A tryptophan sits in a beta strand of the target, amid a patch of strands and loops. The target is a blue (type 1) copper domain-containing protein from Nitrososphaerota, possibly just one domain of it, and the binder is a 125-residue nanobody. Every structure and outcome here is a computed prediction, and none comes from an experiment.

Target sequence: MPTKVSRPGCDETDTCYIPSTITVAKGEPVVWVNEDVAFHSVTSGIYDSPTGLFDSGHMDPYQSFSFTFDESGNYDYYCTLHPWMKGQVIVE

Starting nanobody: QVQLVESGGGSVQAGGSLRLSCAASGRLSSNSIEAWFRQAPGKERENVAVIVSINGSTYYAESVKGRFTISRDNAKNTVYLQMNSLKPEDTAVYYCAAERPTRFKAVGADSYDYWGQGTQVTVSS

Modelled complex:
Amino acid sequence: MPTKVSRPGCDETDTCYIPSTITVAKGEPVVWVNEDVAFHSVTSGIYDSPTGLFDSGHMDPYQSFSFTFDESGNYDYYCTLHPWMKGQVIVE
Amino acid sequence: QVQLVESGGGSVQAGGSLRLSCAASGRLSSNSIEAWFRQAPGKERENVAVIVSINGSTYYAESVKGRFTISRDNAKNTVYLQMNSLKPEDTAVYYCAAERPTRFKAVGADSYDYWGQGTQVTVSS
């Protein structure tokens, strides 16, 4: 359960974002929900190199964010608050 | 164990409306995420609408924005999909789905553990 993903070490078990990789079709919404007690973000890119494609900003506990992809590809994202938190969306 | 049962499907002329219902038997968490998916013959299943129960937010596929509305009646433990301005390309089997009570930070098709059996929607031109 991701209620404690703000702690270092979740990247070793691939539990920072659950699931850490999702596959969707173009035009389908991807929804993130923050179930942790800490603030998080979903920011496209890799740590220190955001792409600008999407950025939830800081999400309070139980806030949600959605983005819909127009082009096929692999899209990395991370948390601006917790650099070890990484995920990927595969768009087909 | 939660069972989801869809109803409200049928045949309608293009431009018409239908309302689908998805009743849950058993207890879904107040934190549940519910969705409608559809699958047309020869196509992959696609997510058309999502509702996040804890905050009431709704999200839609681009193909249905402005035409479909997802809503939830918590007292009846039922999720609805109001489908307006229907087009022949909306013809599909529609499935409702719900995720497990334990929430994920990212929710896609693989996150949903409970699925209904589907209800056919046919839109004729």
């Amino acid at each position: 359960m991701p209620t404690k993903v703000s702690r270092p070490g979740c990247d070793e078990t691939d539990t920072c974002y659950i699931p850490s990789t999702i596959t969707v079709a173009k035009g389908e919404p991807v929804v993130w929900v923050n179930e942790d007690v800490a603030f998080h973000s979903v920011t496209s890119g890799i740590y220190d190199s955001p792409t600008g494609l999407f950025d939830s900003g800081h999400m309070d506990p139980y806030q949600s964010f959605s983005f819909t992809f127009d082009e096929s590809g692999n899209y990395d994202y991370y948390c601006t608050l917790h650099p070890w938190m990484k995920g990927q969306v595969i768009v087909e | 164990q939660v069972q989801l049962v869809e109803s409200g499907g049928g045949s309608v002329q293009a431009g018409g409306s239908l309302r689908l219902s998805c009743a849950a038997s058993g207890r879904l968490s107040s934190n549940s995420i519910e969705a409608w998916f559809r699958q047309a013959p020869g196509k992959e299943r696609e997510n058309v609408a999502v509702i996040v129960s804890i905050n009431g937010s709704t999200y839609y596929a681009e193909s249905v924005k402005g035409r479909f509305t997802i809503s939830r009646d918590n007292a009846k433990n039922t999720v609805y999909l109001q489908m307006n301005s229907l087009k022949p390309e909306d013809t599909a089997v529609y499935y409702c789905a719900a995720e497990r009570p334990t929430r994920f930070k990212a929710v896609g098709a693989d996150s949903y553990d409970y699925w209904g059996q589907g209800t056919q929607v046919t839109v004729s031109s």

The tryptophan is the target's W32. Numbering runs sequentially along each chain, without an antibody scheme. Every change is in the binder, and each variant is compared with the parent sequence, the best design so far. The starting nanobody has no reliably predicted placement on the target.

Q: What does T102S do in CDR3?

A: It is predicted to be harmless, and the parent sequence stays. Serine keeps the hydroxyl and drops a methyl group, but neither version settles on the target, so there are no contacts to compare.

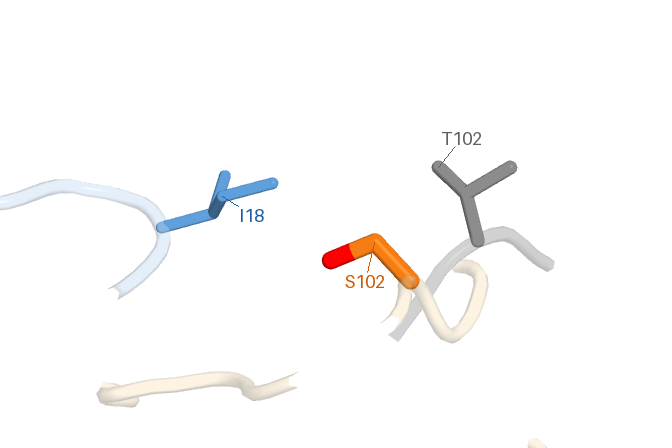
T102S near the target's I18, with the old side chain gray, the new one orange and target residues blue. These views use one predicted model apiece and draw its polar contacts as dashes; the text goes by what most predictions agree on, which may be fewer bonds.

Q: How does N55G in CDR2 fare?

A: It ranks worse and is dropped. Glycine removes an amide and may loosen the loop, though with both placements uncertain this is only a guess.

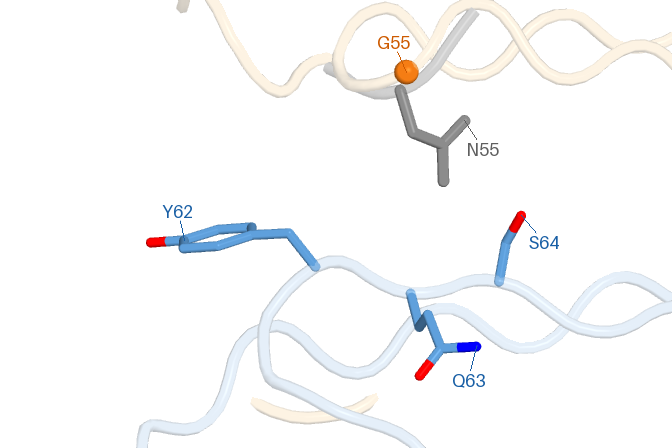
N55G beside the target's Y62, Q63 and S64.

Q: What about V52L in CDR2 with K105R in CDR3?

A: The variant is expected to be a weaker binder and is set aside. Both changes add bulk while keeping the side chain's character. Neither design docks reliably, so contacts cannot explain the result.

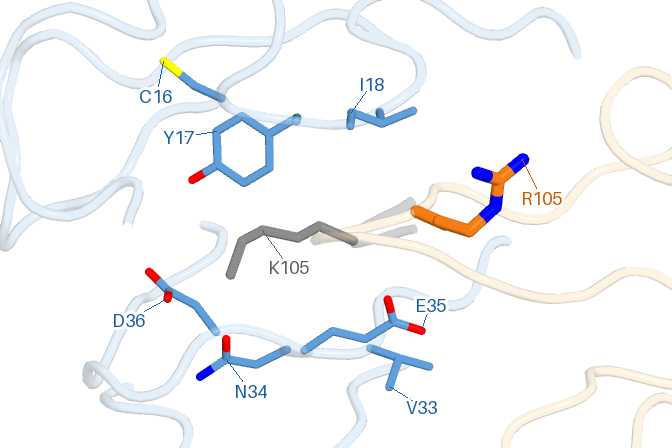
K105R with the target's I18, V33 and E35.

Q: What follows from E99A in CDR3?

A: It is predicted to be helpful and becomes the parent sequence. The nanobody now has a defined placement, although A99 makes no consistent contact. Removing a negative charge near the target's acidic E35 may ease repulsion, or alanine may favor a better loop shape.

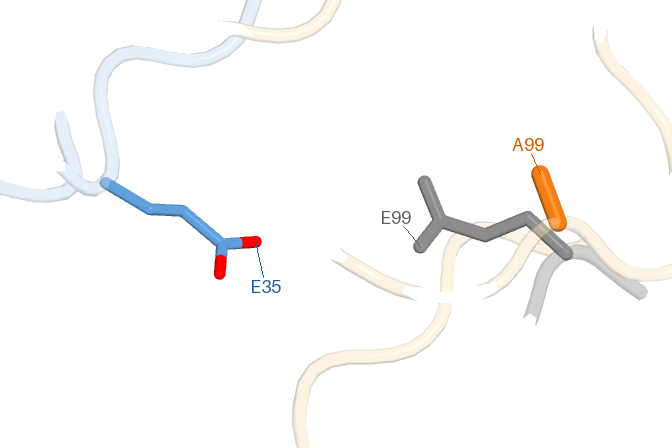
E99A near the target's E35.

Q: How does I54R in CDR2 compare?

A: It ranks worse and is not kept. Both side chains rest against the target's Y62, so the contacts do not explain the loss. Compact, nonpolar isoleucine may suit that ring better than a flexible, charged chain.

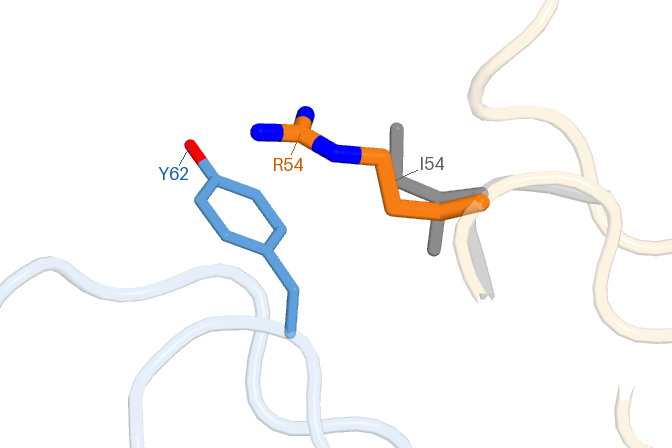
I54R beside the target's Y62.

Q: What happens with R103S and G108P, both in CDR3?

A: The pair is expected to hurt greatly and is discarded. R103 lies against the target's P2, T3 and V5 and forms backbone hydrogen bonds with its E35 and D36, while G108 grazes its I22 and V24. The variant has no dependable placement. Serine gives up arginine's reach and proline restricts the backbone, so either could be responsible.

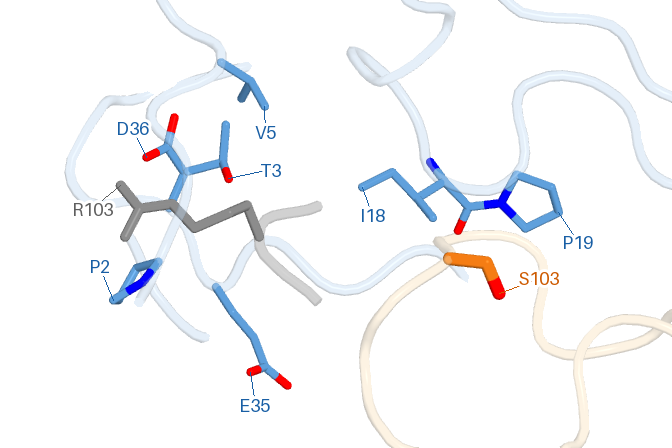
R103S with the target's P2, T3, V5, E35 and D36.

Q: What of I33F in CDR1 with S111D in CDR3?

A: This variant ranks far worse, so the parent sequence stands. The binder's I33 sits against the target's V33, and S111 brushes the target's P19 and I22. With the changes, docking becomes uncertain. A large ring might crowd the first spot, or a charge might be unwelcome at the nonpolar second.

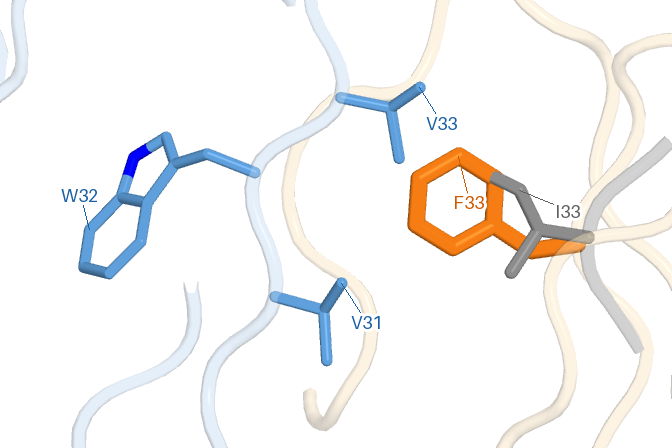
I33F beside the target's V31, W32 and V33.

Q: What does F104D do in CDR3?

A: It is predicted to be very harmful and is dropped. F104 nestles among the target's Y17, W32, V33, N34, H40, V42 and M59, with a backbone hydrogen bond to its I18. With aspartate, no reliable complex emerges. A small charged group probably cannot fill this largely aromatic and nonpolar pocket, and would be costly to bury.

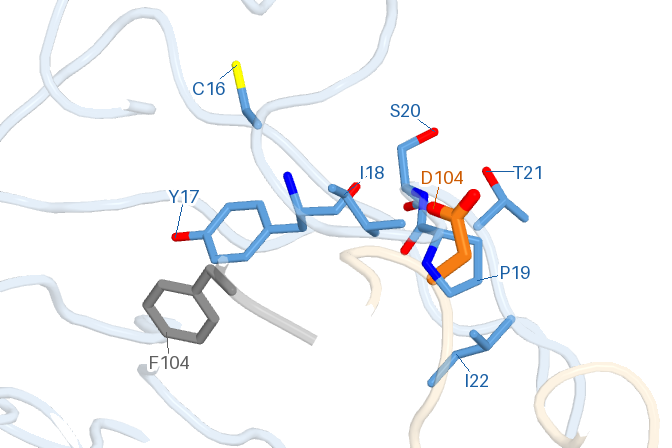
F104D near the target's C16, Y17 and I18.

Q: How do A106V and A109S in CDR3 fare together?

A: They rank far better and enter the parent sequence. Like alanine, V106 meets the target's I22 and W32 and bonds to its I18 backbone, but it also presses against Y17 and I18. S109 only skims the target's T23, as alanine does, and now V24 and E28 too.

Elsewhere, the binder's N31 gains a hydrogen bond to the target's E35. The binder's E62, R103 and V107 lose contacts with the target's G27, T3 and V31, respectively. Fuller nonpolar packing by valine is a plausible reason for the gain, but neither change is tested alone.

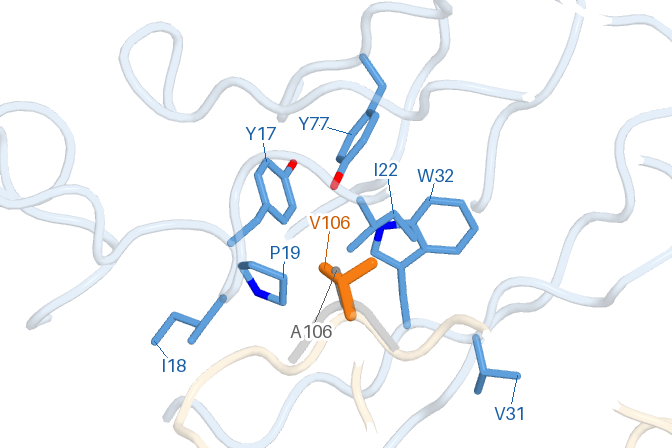
A106V among the target's Y17, I18, I22 and W32.

Q: What comes of Y59L in CDR2 with K105I in CDR3?

A: A much weaker binder is expected, and the pair is rejected. Y59 spreads over the target's V31, S64 and S66 and hydrogen-bonds to S64, while K105 pairs its backbone with the target's V33. The variant cannot be placed reliably. Leucine lacks tyrosine's ring and hydroxyl, but this variant alone cannot separate the changes.

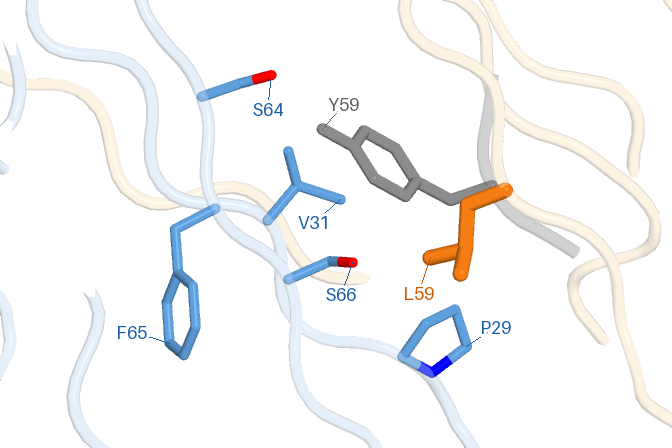
Y59L beside the target's V31, S64 and S66.

Q: And K105I by itself?

A: It ranks worse and is not kept. Isoleucine retains the backbone bond to the target's V33 and adds side-chain contact there. The binder's V107 and S111 gain contact with the target's V31 and P19, but N31 loses its bond to the target's E35. Lysine's charge may suit this acidic neighborhood. Since the complex holds together here, Y59L probably contributes to the previous, larger loss.

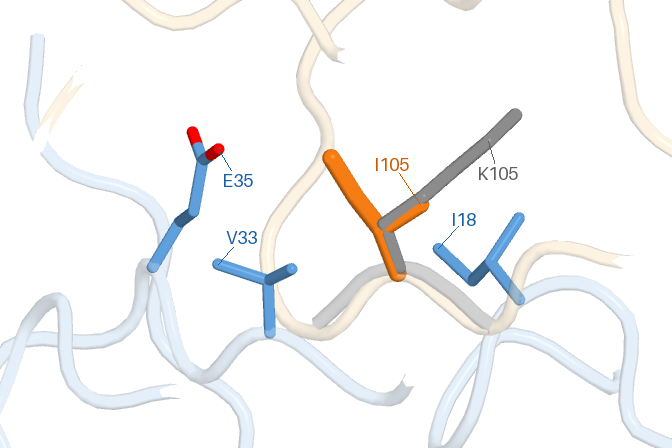
K105I with the target's I18, V33 and E35.

Q: What does P101M do in CDR3?

A: It is predicted to be harmless but brings no gain, so proline stays. P101 just reaches the target's E35, whereas methionine lies against both V33 and E35. The binder's R103 also gains a salt bridge to the target's D36. Losing proline's rigidity may offset these additions.

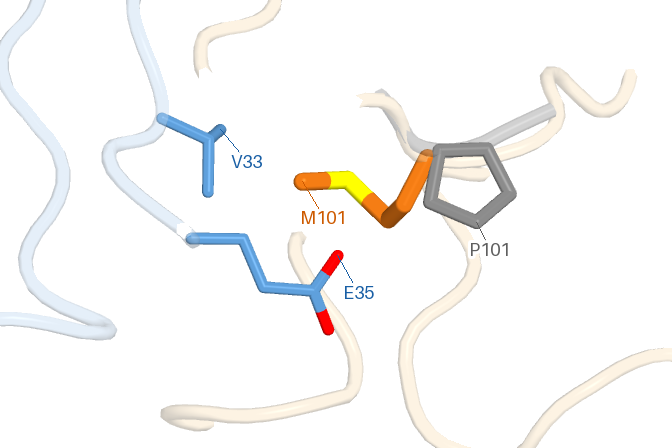
P101M beside the target's V33 and E35.

Q: What about I54R in CDR2 with V107I in CDR3?

A: The combination is expected to hurt and is dropped. R54 again meets the target's Y62. I107 keeps valine's backbone bond to the target's V31 and adds side-chain contact. The target's E35 gains contact with P101 but loses its bond to the binder's N31. I54R already ranks worse alone in an earlier parent sequence, so V107I need not be at fault.

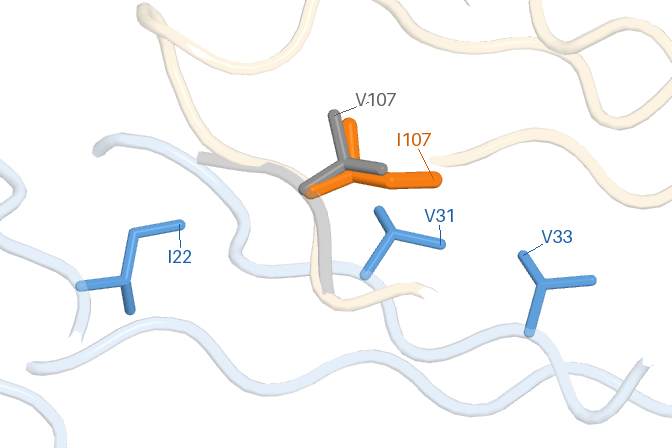
V107I with the target's I22, V31 and V33.

Q: How does D110Q in CDR3 compare?

A: It ranks about the same and is not adopted. Aspartate hardly reaches the target's T23, while the longer glutamine rests on it and hydrogen-bonds to its backbone. V107 also gains contact with the target's V31. The new bond may merely replace one with water.

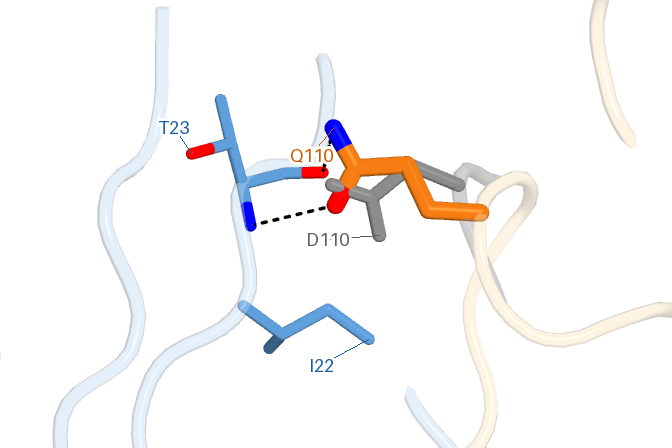
D110Q beside the target's I22 and T23.

Q: What results from I54N in CDR2 with S109F in CDR3?

A: The pair is predicted to be very harmful and is discarded. N54 still meets the target's Y62, but F109 loses serine's light touch on the target's T23, V24 and E28. The binder's E62, T102 and V107 gain contacts, while N31 loses hold of the target's E35 entirely. Either a polar residue against the ring or a bulky one at 109 could be the cause.

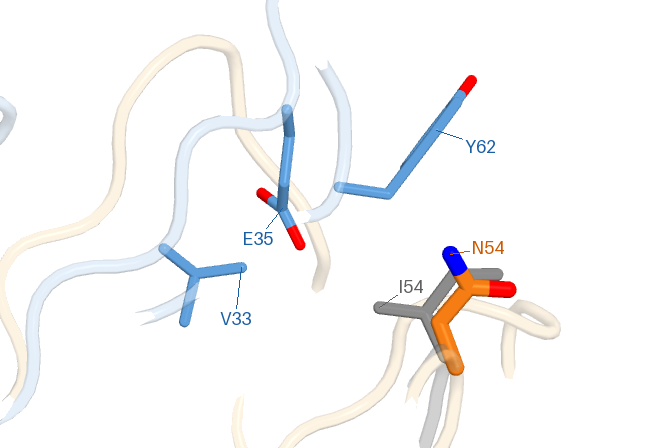
I54N with the target's V33, E35 and Y62.

Q: How does F104I in CDR3 fare?

A: It ranks far worse, and phenylalanine stays. Isoleucine keeps the backbone bond to the target's I18 and still touches Y17 and H40, but no longer reaches W32, V33, N34, V42 or M59. The target's E35 gains a bond to the T102 backbone and loses the binder's N31. Taken with F104D, this suggests the pocket needs a large, flat side chain, and that being nonpolar is not enough.

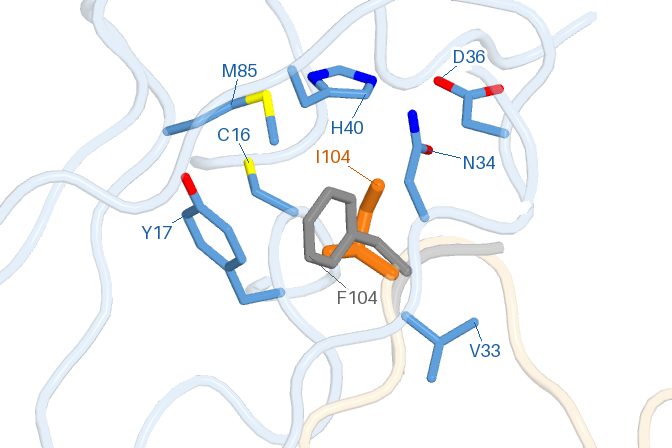
F104I among the target's Y17, V33, N34 and H40.

Q: What happens with Y59N in CDR2 and V106W in CDR3?

A: They are expected to hurt badly and are not kept. No trustworthy placement remains. Asparagine is probably too short to cover the target's V31, S64 and S66 as Y59 does, and tryptophan may overfill valine's niche by the target's I22 and W32. Either could account for the loss.

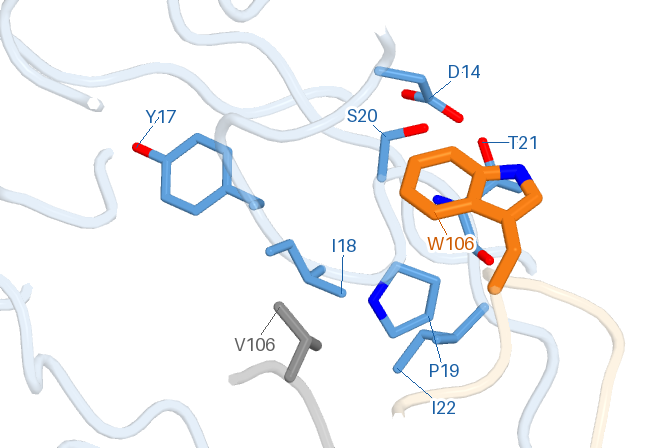
V106W near the target's Y17, I18 and I22.

Q: What about S57D in CDR2 with T102N in CDR3?

A: A stronger binder is expected, and both changes are carried forward. S57 only grazes the target's S64, whereas D57 hydrogen-bonds to it. N102 rests on the target's I18, as threonine does. The target's E28 gains a bond involving the backbone at S109 and loses one with the framework's N47. Aspartate accepting a bond from the serine hydroxyl is a plausible benefit, though neither change is isolated.

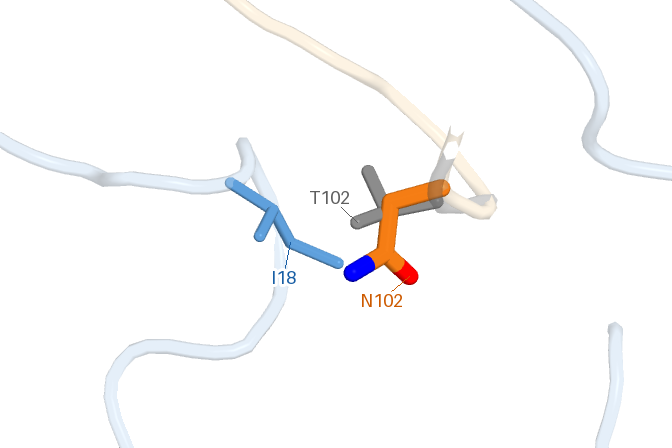
T102N beside the target's I18.

That variant is the overall best. It carries S57D, E99A, T102N, A106V and A109S, ranks far better than the start and has a confidently predicted interface.

Final nanobody: QVQLVESGGGSVQAGGSLRLSCAASGRLSSNSIEAWFRQAPGKERENVAVIVSINGDTYYAESVKGRFTISRDNAKNTVYLQMNSLKPEDTAVYYCAAARPNRFKVVGSDSYDYWGQGTQVTVSS

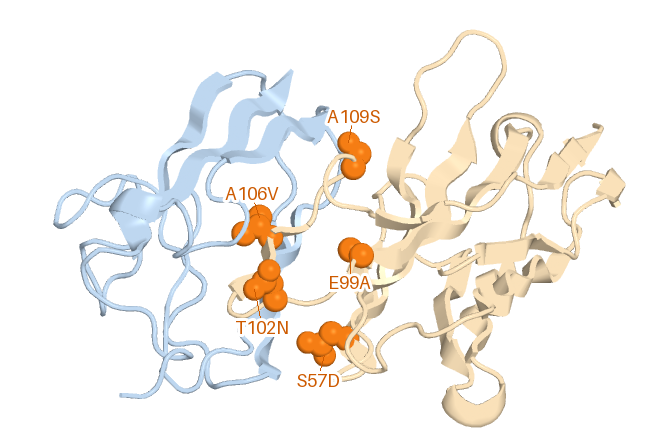
The whole final complex, with the target pale blue, the binder pale orange and side chains that differ from the start as orange spheres.

The predictions favor a CDR3 whose residues 103 to 107 form backbone hydrogen bonds with the target's I18, V31, V33, E35 and D36. The best-supported need is a large aromatic side chain at binder position 104, filling the pocket lined by the target's Y17, W32 and H40. Beside it, the preferred design has a modest nonpolar valine at 106, positive residues at 103 and 105, a small uncharged residue at 99 and a small polar one at 109.

In CDR2, the predictions favor isoleucine at 54 against the target's Y62, with N55, D57 and Y59 hydrogen-bonding to its S64. The bond from the binder's N31 to the target's E35 also seems worth keeping, as several weaker variants lose it.

They argue against a smaller or charged residue at 104, glutamate at 99, arginine at 54, glycine at 55 and isoleucine at 105. Less certainly, because these changes come in pairs, they disfavor replacing Y59 or adding bulky rings at 33, 106 or 109. Extra contacts at 101 and 110 bring no predicted gain.